# Mutating a minibinder against HERV-H LTR-associating protein 2

The surface this binder covers on HERV-H LTR-associating protein 2, from Percomorphaceae, is a face of beta strands bordered by loops. Aromatic and aliphatic side chains line the strands, while the loops add polar and charged groups.

Target sequence: MESCILPCYFQTGGVVVLHWHAVQGNIPVHIFYNNQDQLKDQSERFRNRTSLFKDQIPKGNASLLLKGVKLQDEGRYKCYISNKTWEESFINLKVDAPVRKVDMQQLEDRITCSSQGVYPEPTLTWTTEPPSNETLQNRTSVQRPEQQLYSISSSLDPDPGLDYSCTVSTARSNRTATWFRPSRCF

Starting binder, a 90-residue minibinder: MSKLRLVKRAKKDGFTAEAYVDDDGNLYFRLKLPSGLRPLSEARVYPHENPDGEVEAIFLLKYKPKDASDDAPPSYYFIPIKFNKNEVEQ

The binder began with its strands 5, 6 and 7 against this face, centered on target His19 and Tyr80. Each step mutated the current lead and was compared with it. All structures and binding effects here are model predictions, and experiments might show something different.

## Step 1: Leu4 to Pro and His48 to Asn

This pair gave a predicted gain and became the current lead. Binder His48, on strand 5, had hydrogen-bonded to the backbone of target Val15 and rested against Val15 and Val17. Asn kept that bond and the Val17 contact, and added a bond to the target's Ser82 backbone. Binder Leu60 also reached target Asp41.

A compact amide may suit a spot flanked by backbone groups. Loop position 4 had no lasting target contact as Leu or Pro, but an indirect contribution remained possible.

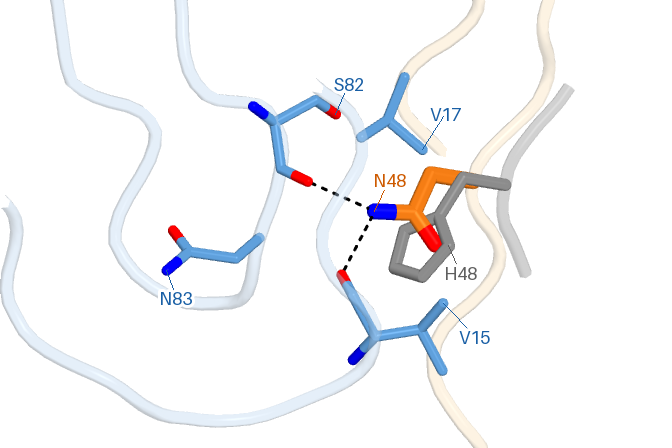
His48 to Asn near target Val15, Val17, Ser82 and Asn83, with the old side chain gray, the new one orange and target residues blue. Throughout, dashed lines are the polar contacts of just the one model drawn; only those that persist from model to model count as bonds in the text.

## Step 2: Tyr76 to Trp and Val88 to Glu

Predicted binding was essentially unchanged, so the lead stayed. On strand 7, Trp76 covered target Asn26, Ile27 and Pro28 just as Tyr had, suggesting that the larger ring fitted but found nothing extra. Loop position 88 made no persistent contact either way.

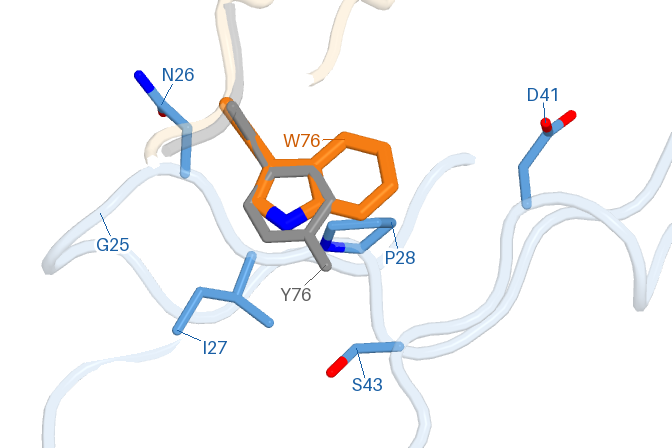
Tyr76 to Trp beside target Gly25, Asn26, Ile27 and Pro28.

## Step 3: Pro47 to Tyr and Glu56 to Asp

The result was a large predicted loss, and the variant was dropped. Binder Pro47, on strand 5, had lain against target Tyr33 and bonded to it through its backbone. Glu56, on strand 6, had hydrogen-bonded to target Tyr80, Ser82 and Trp86. The variant could not be placed reliably on the target, leaving it unclear whether the bulky ring, the shorter acid or both were responsible.

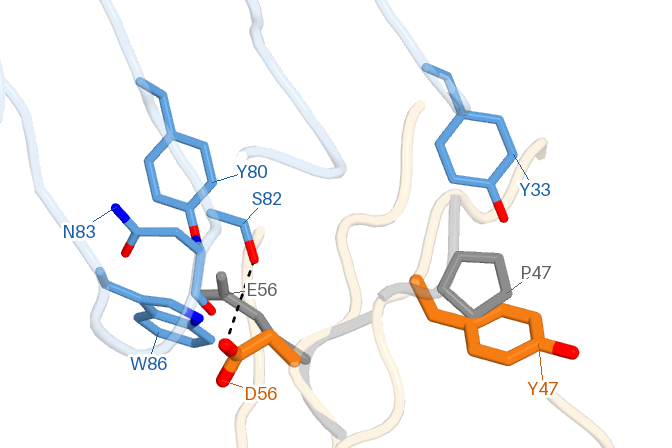
Pro47 to Tyr and Glu56 to Asp, with target Tyr33, Tyr80, Ser82 and Trp86.

## Step 4: Asn48 to Tyr and Ile58 to His

These mutations were predicted to destabilize the complex severely and were not kept. No trustworthy binding geometry emerged. Tyr may have been too large for the space where Asn48 bonded to the target backbone. Alternatively, the polar His may have been a poor substitute for Ile58, on strand 6, which had nestled against target His19 and Tyr80.

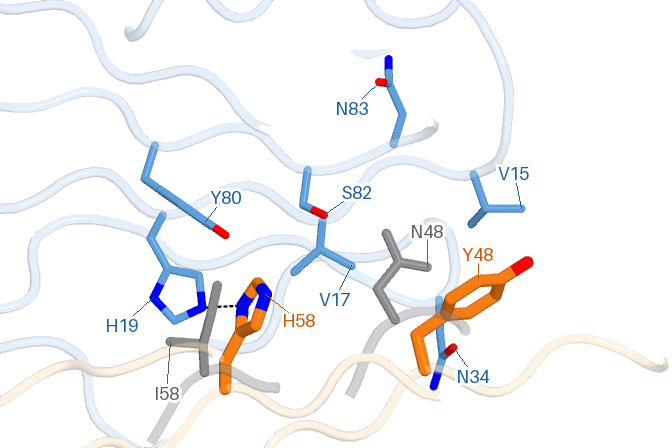
Asn48 to Tyr and Ile58 to His near target Val15, Val17, His19 and Tyr80.

## Step 5: Leu60 to Ala and Phe78 to His

Binding was predicted to be greatly impaired, and the lead was retained. Binder Leu60 had touched target Pro28 and Asp41, while Phe78 had met His19, His21, Asn26 and Tyr80. The variant's placement was too uncertain to read new contacts, but both mutations removed hydrophobic surface from the middle of the interface, a plausible cause.

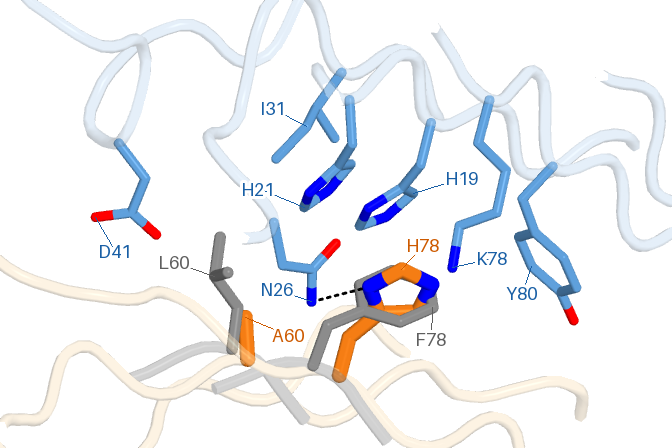
Leu60 to Ala and Phe78 to His among target His19, His21, Asp41 and Tyr80.

## Step 6: Ile58 to Trp and Lys82 to Val

A predicted loss followed, so neither mutation was carried forward. Trp58 still met target His19 and Tyr80, and Val82, on strand 7, still met target Trp86. Binder Asn48 even gained a bond to target Ser82. However, binder Phe78 and Pro80 both lost contact with target Tyr80, and Phe78 also left Asn26. The bulky indole may have crowded its neighbors, although Val82 could have contributed.

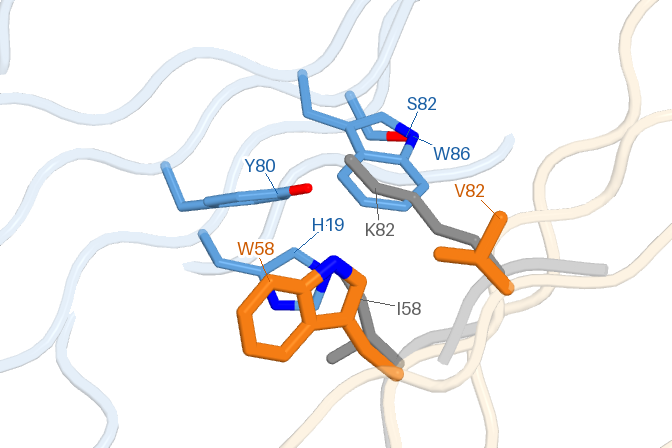
Ile58 to Trp and Lys82 to Val, with target His19, Tyr80, Ser82 and Trp86.

## Step 7: Arg44 to Phe and Pro47 to Glu

This combination was predicted to impair binding heavily and was discarded. Binder Arg44, on strand 5, had formed a salt bridge with target Asp41 while sitting near the like-charged Lys40. Phe could offer Asp41 no polar partner, and Glu47 replaced the ring that had leaned on target Tyr33. With no dependable model of the complex, either explanation was tentative.

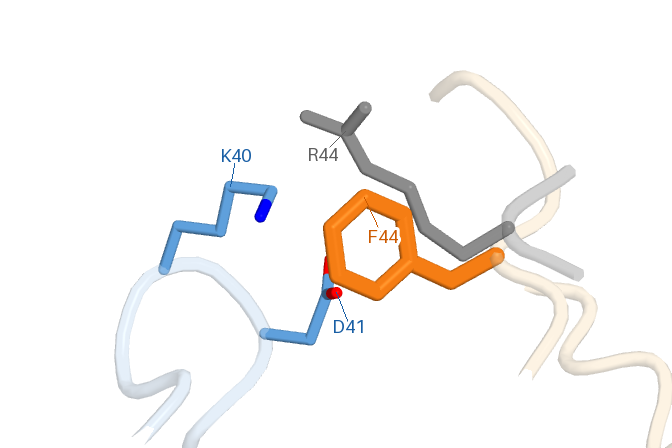
Arg44 to Phe near target Lys40 and Asp41, with the variant laid onto the earlier design's pose.

## Step 8: Pro47 to Ile and Glu56 to Lys

The pair was predicted to destabilize the complex, and the lead stood. Ile47 kept the backbone bond to target Tyr33 but lost the packing against it. Lys56 gave up the acid's bonds to target Tyr80, Ser82 and Trp86, instead bonding to the backbones of Asn83 and Lys84 and lying along Thr85 and Trp86. Binder Pro80 also picked up Trp86. The new contacts apparently did not make up for those lost.

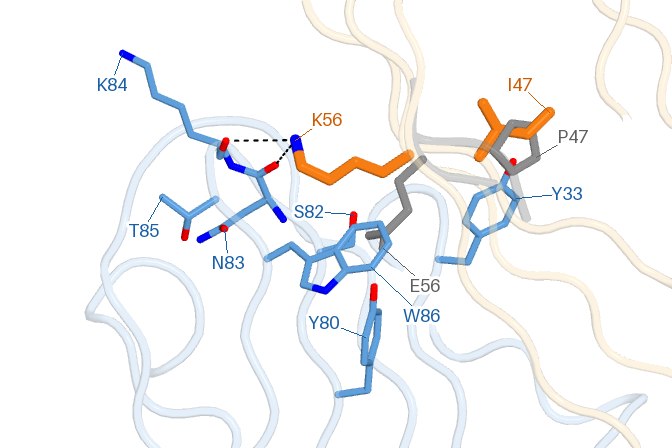
Pro47 to Ile and Glu56 to Lys, with target Tyr33, Tyr80, Asn83, Lys84 and Trp86.

## Step 9: Arg44 to Ser and Lys82 to Arg

Here the predicted gain was large, and the variant became the current lead. Ser44 replaced the salt bridge to target Asp41 with a hydrogen bond and removed the positive charge near target Lys40. Arg82 kept the contact with target Trp86 and added a hydrogen bond to target Tyr80, as its broad guanidinium group is well shaped to do. Binder Phe78 lost touch with target Asn26.

Relieved repulsion and the extra bond could both have helped, and their shares could not be separated.

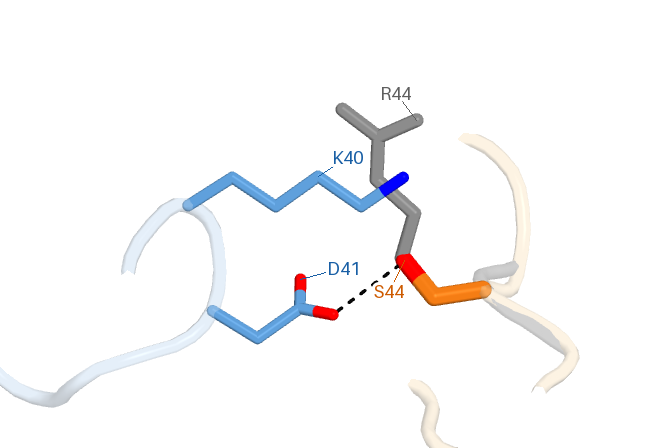
Arg44 to Ser beside target Lys40 and Asp41.

## Step 10: Tyr76 to Arg and Arg82 to Met

Predicted binding suffered a large loss, so the lead was unchanged. Arg76 still lay over target Asn26, Ile27 and Pro28, but brought a flexible, charged chain to a largely nonpolar patch. Met82 stayed against target Trp86 without the bond to Tyr80, and binder Leu60 lost target Pro28. Both ends of strand 7 had probably weakened.

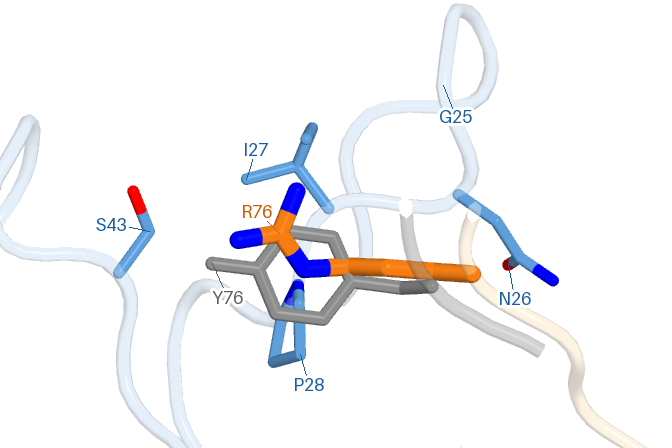
Tyr76 to Arg over target Gly25, Asn26, Ile27 and Pro28.

## Step 11: Asn48 to His and Glu56 to Asp

These made no appreciable difference to predicted binding and were not adopted. His48 kept its bond to the target's Val15 backbone and switched the other from Ser82 to Asn83, whose backbone binder Asn50 also reached. Asp56 preserved the bonds to target Tyr80 and Ser82 but lost Glu's packing against Tyr80 and Trp86, while binder Pro47 slipped off target Tyr33. Gains and losses may have canceled.

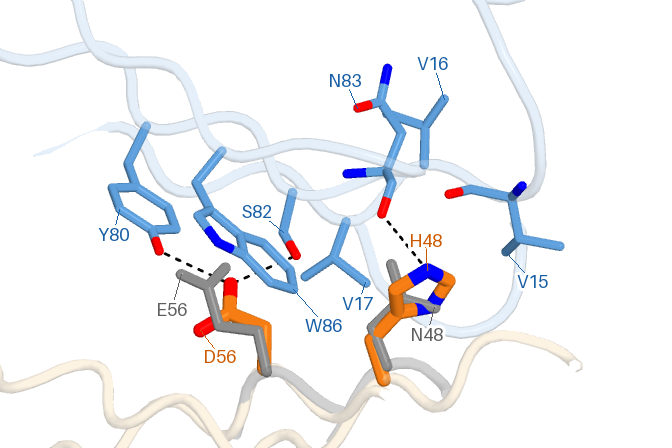
Asn48 to His and Glu56 to Asp near target Val15, Tyr80, Ser82 and Asn83.

## Step 12: Pro47 to Asn and Glu54 to Asp

The predicted effect was about neutral, and the lead remained. Asn47 kept the backbone bond to target Tyr33 and traded Pro's packing for a second hydrogen bond to it, seemingly an even exchange. Position 54, on strand 6, had no regular target partner with either acid.

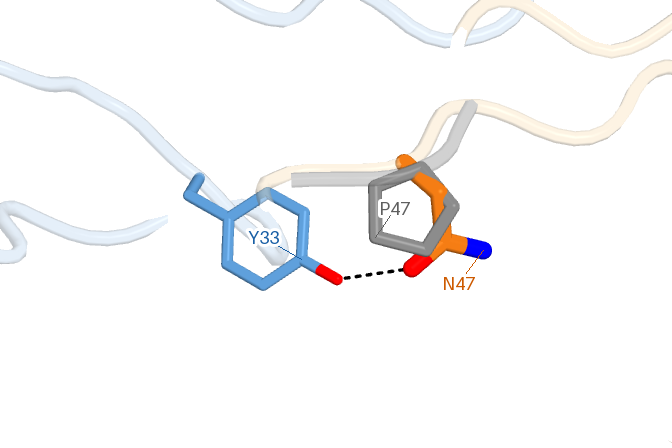
Pro47 to Asn next to target Tyr33.

## Step 13: Asn26 to Lys and Glu56 to Asp

This pairing was predicted to improve binding and became the current lead. Binder position 26, on strand 3, made no sustained target contact before or after. Asp56 again held target Tyr80 and Ser82 without Glu's packing. Binder Asn48 gained a further bond to target Ser82 and lost its packing against Val15.

The polar network around target Ser82 may have tightened, but an indirect effect of Lys26 could not be excluded. Asp56 was evidently tolerated, which cast more suspicion on Tyr47 in step 3.

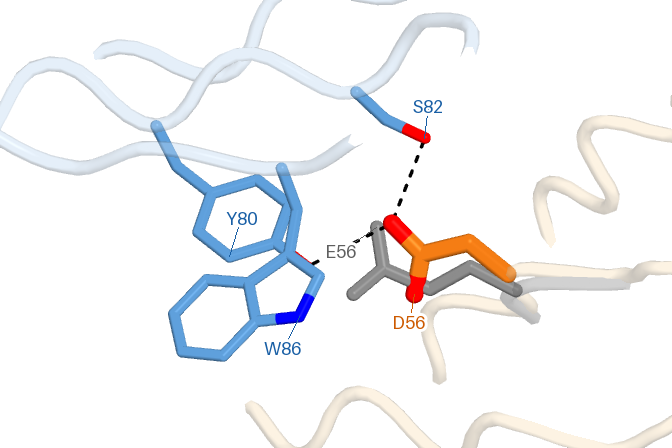
Glu56 to Asp facing target Tyr80, Ser82 and Trp86.

## Step 14: Pro47 to Val and Arg82 to Lys

Together these gave a predicted loss and were set aside. Val47, like Ile earlier, kept only the backbone bond to target Tyr33. Lys82 touched target Trp86 but lacked the bond to Tyr80. That fitted a preference for Arg, without isolating it.

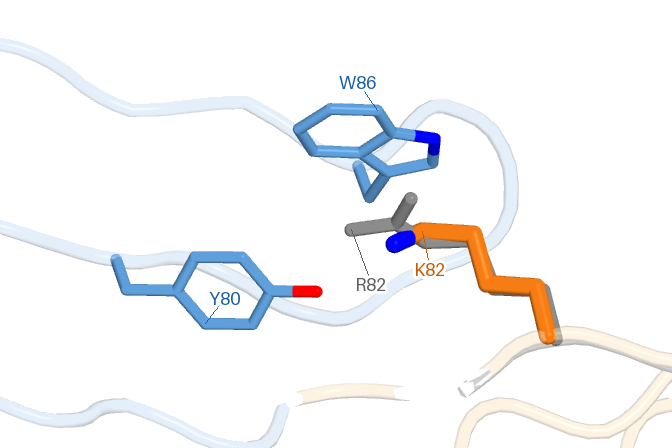
Arg82 to Lys beside target Tyr80 and Trp86.

## Step 15: Pro47 to Tyr and Ser75 to Val

The complex was predicted to be destabilized, and the lead was kept. Tyr47 only grazed target Val17 and Tyr33 and lost the backbone bond. Binder Asn48 shifted, gaining contacts with target Val15 and the Asn83 backbone but losing a bond to Ser82. Position 75, on strand 7, had no stable target contact, so the ring at 47 was the likelier cause.

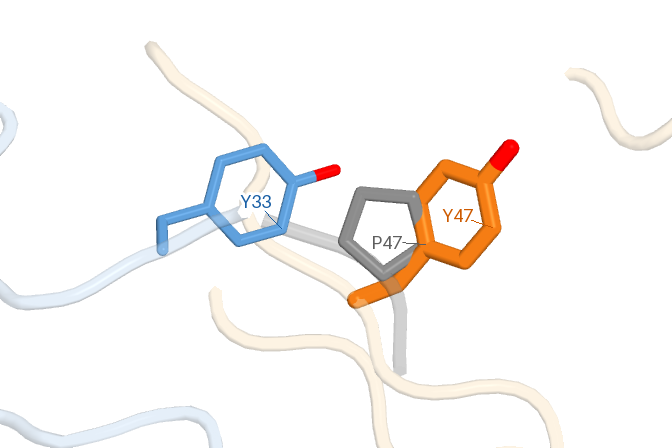
Pro47 to Tyr near target Tyr33.

## What this target wants from a binder

The best design overall came from step 13 and carried Pro4, Lys26, Ser44, Asn48, Asp56 and Arg82. It showed a large predicted gain over the start, with a confidently modelled interface.

Final sequence: MSKPRLVKRAKKDGFTAEAYVDDDGKLYFRLKLPSGLRPLSEASVYPNENPDGEVDAIFLLKYKPKDASDDAPPSYYFIPIRFNKNEVEQ

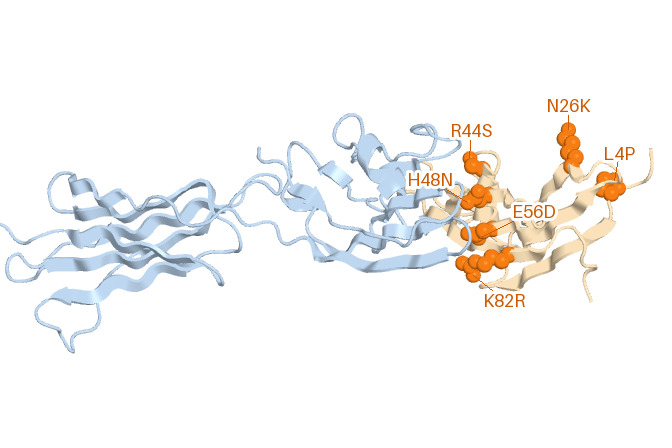
The final complex, with the target pale blue, the binder pale orange and side chains that differ from the start as orange spheres.

Since mutations came in pairs, single-position preferences are inferences. The predictions favor a hydrophobic center, with binder Ile58, Leu60, Phe78 and Pro80 covering target His19, His21, Pro28 and Tyr80. An aromatic residue at binder 76 suits target Asn26 to Pro28. Binder Tyr46, never mutated, lay against target His19, Ile31 and Tyr33 and bonded to Asp41.

Around that center, they favor well-placed hydrogen bonds: a small, neutral polar residue at binder 44 for target Asp41, Pro or Asn at 47 for Tyr33, and Asn or perhaps His at 48 for the Val15 backbone. An acid at binder 56 serves target Tyr80 and Ser82, and Arg at 82 spans Tyr80 and Trp86.

The predictions argue against bulky or branched hydrophobic residues at binder 47, Tyr at 48, His or Trp at 58, and a smaller or more polar center. They also disfavor positive charge at 44, 56 or 76, and giving up the hydrogen bond from binder 82 to target Tyr80.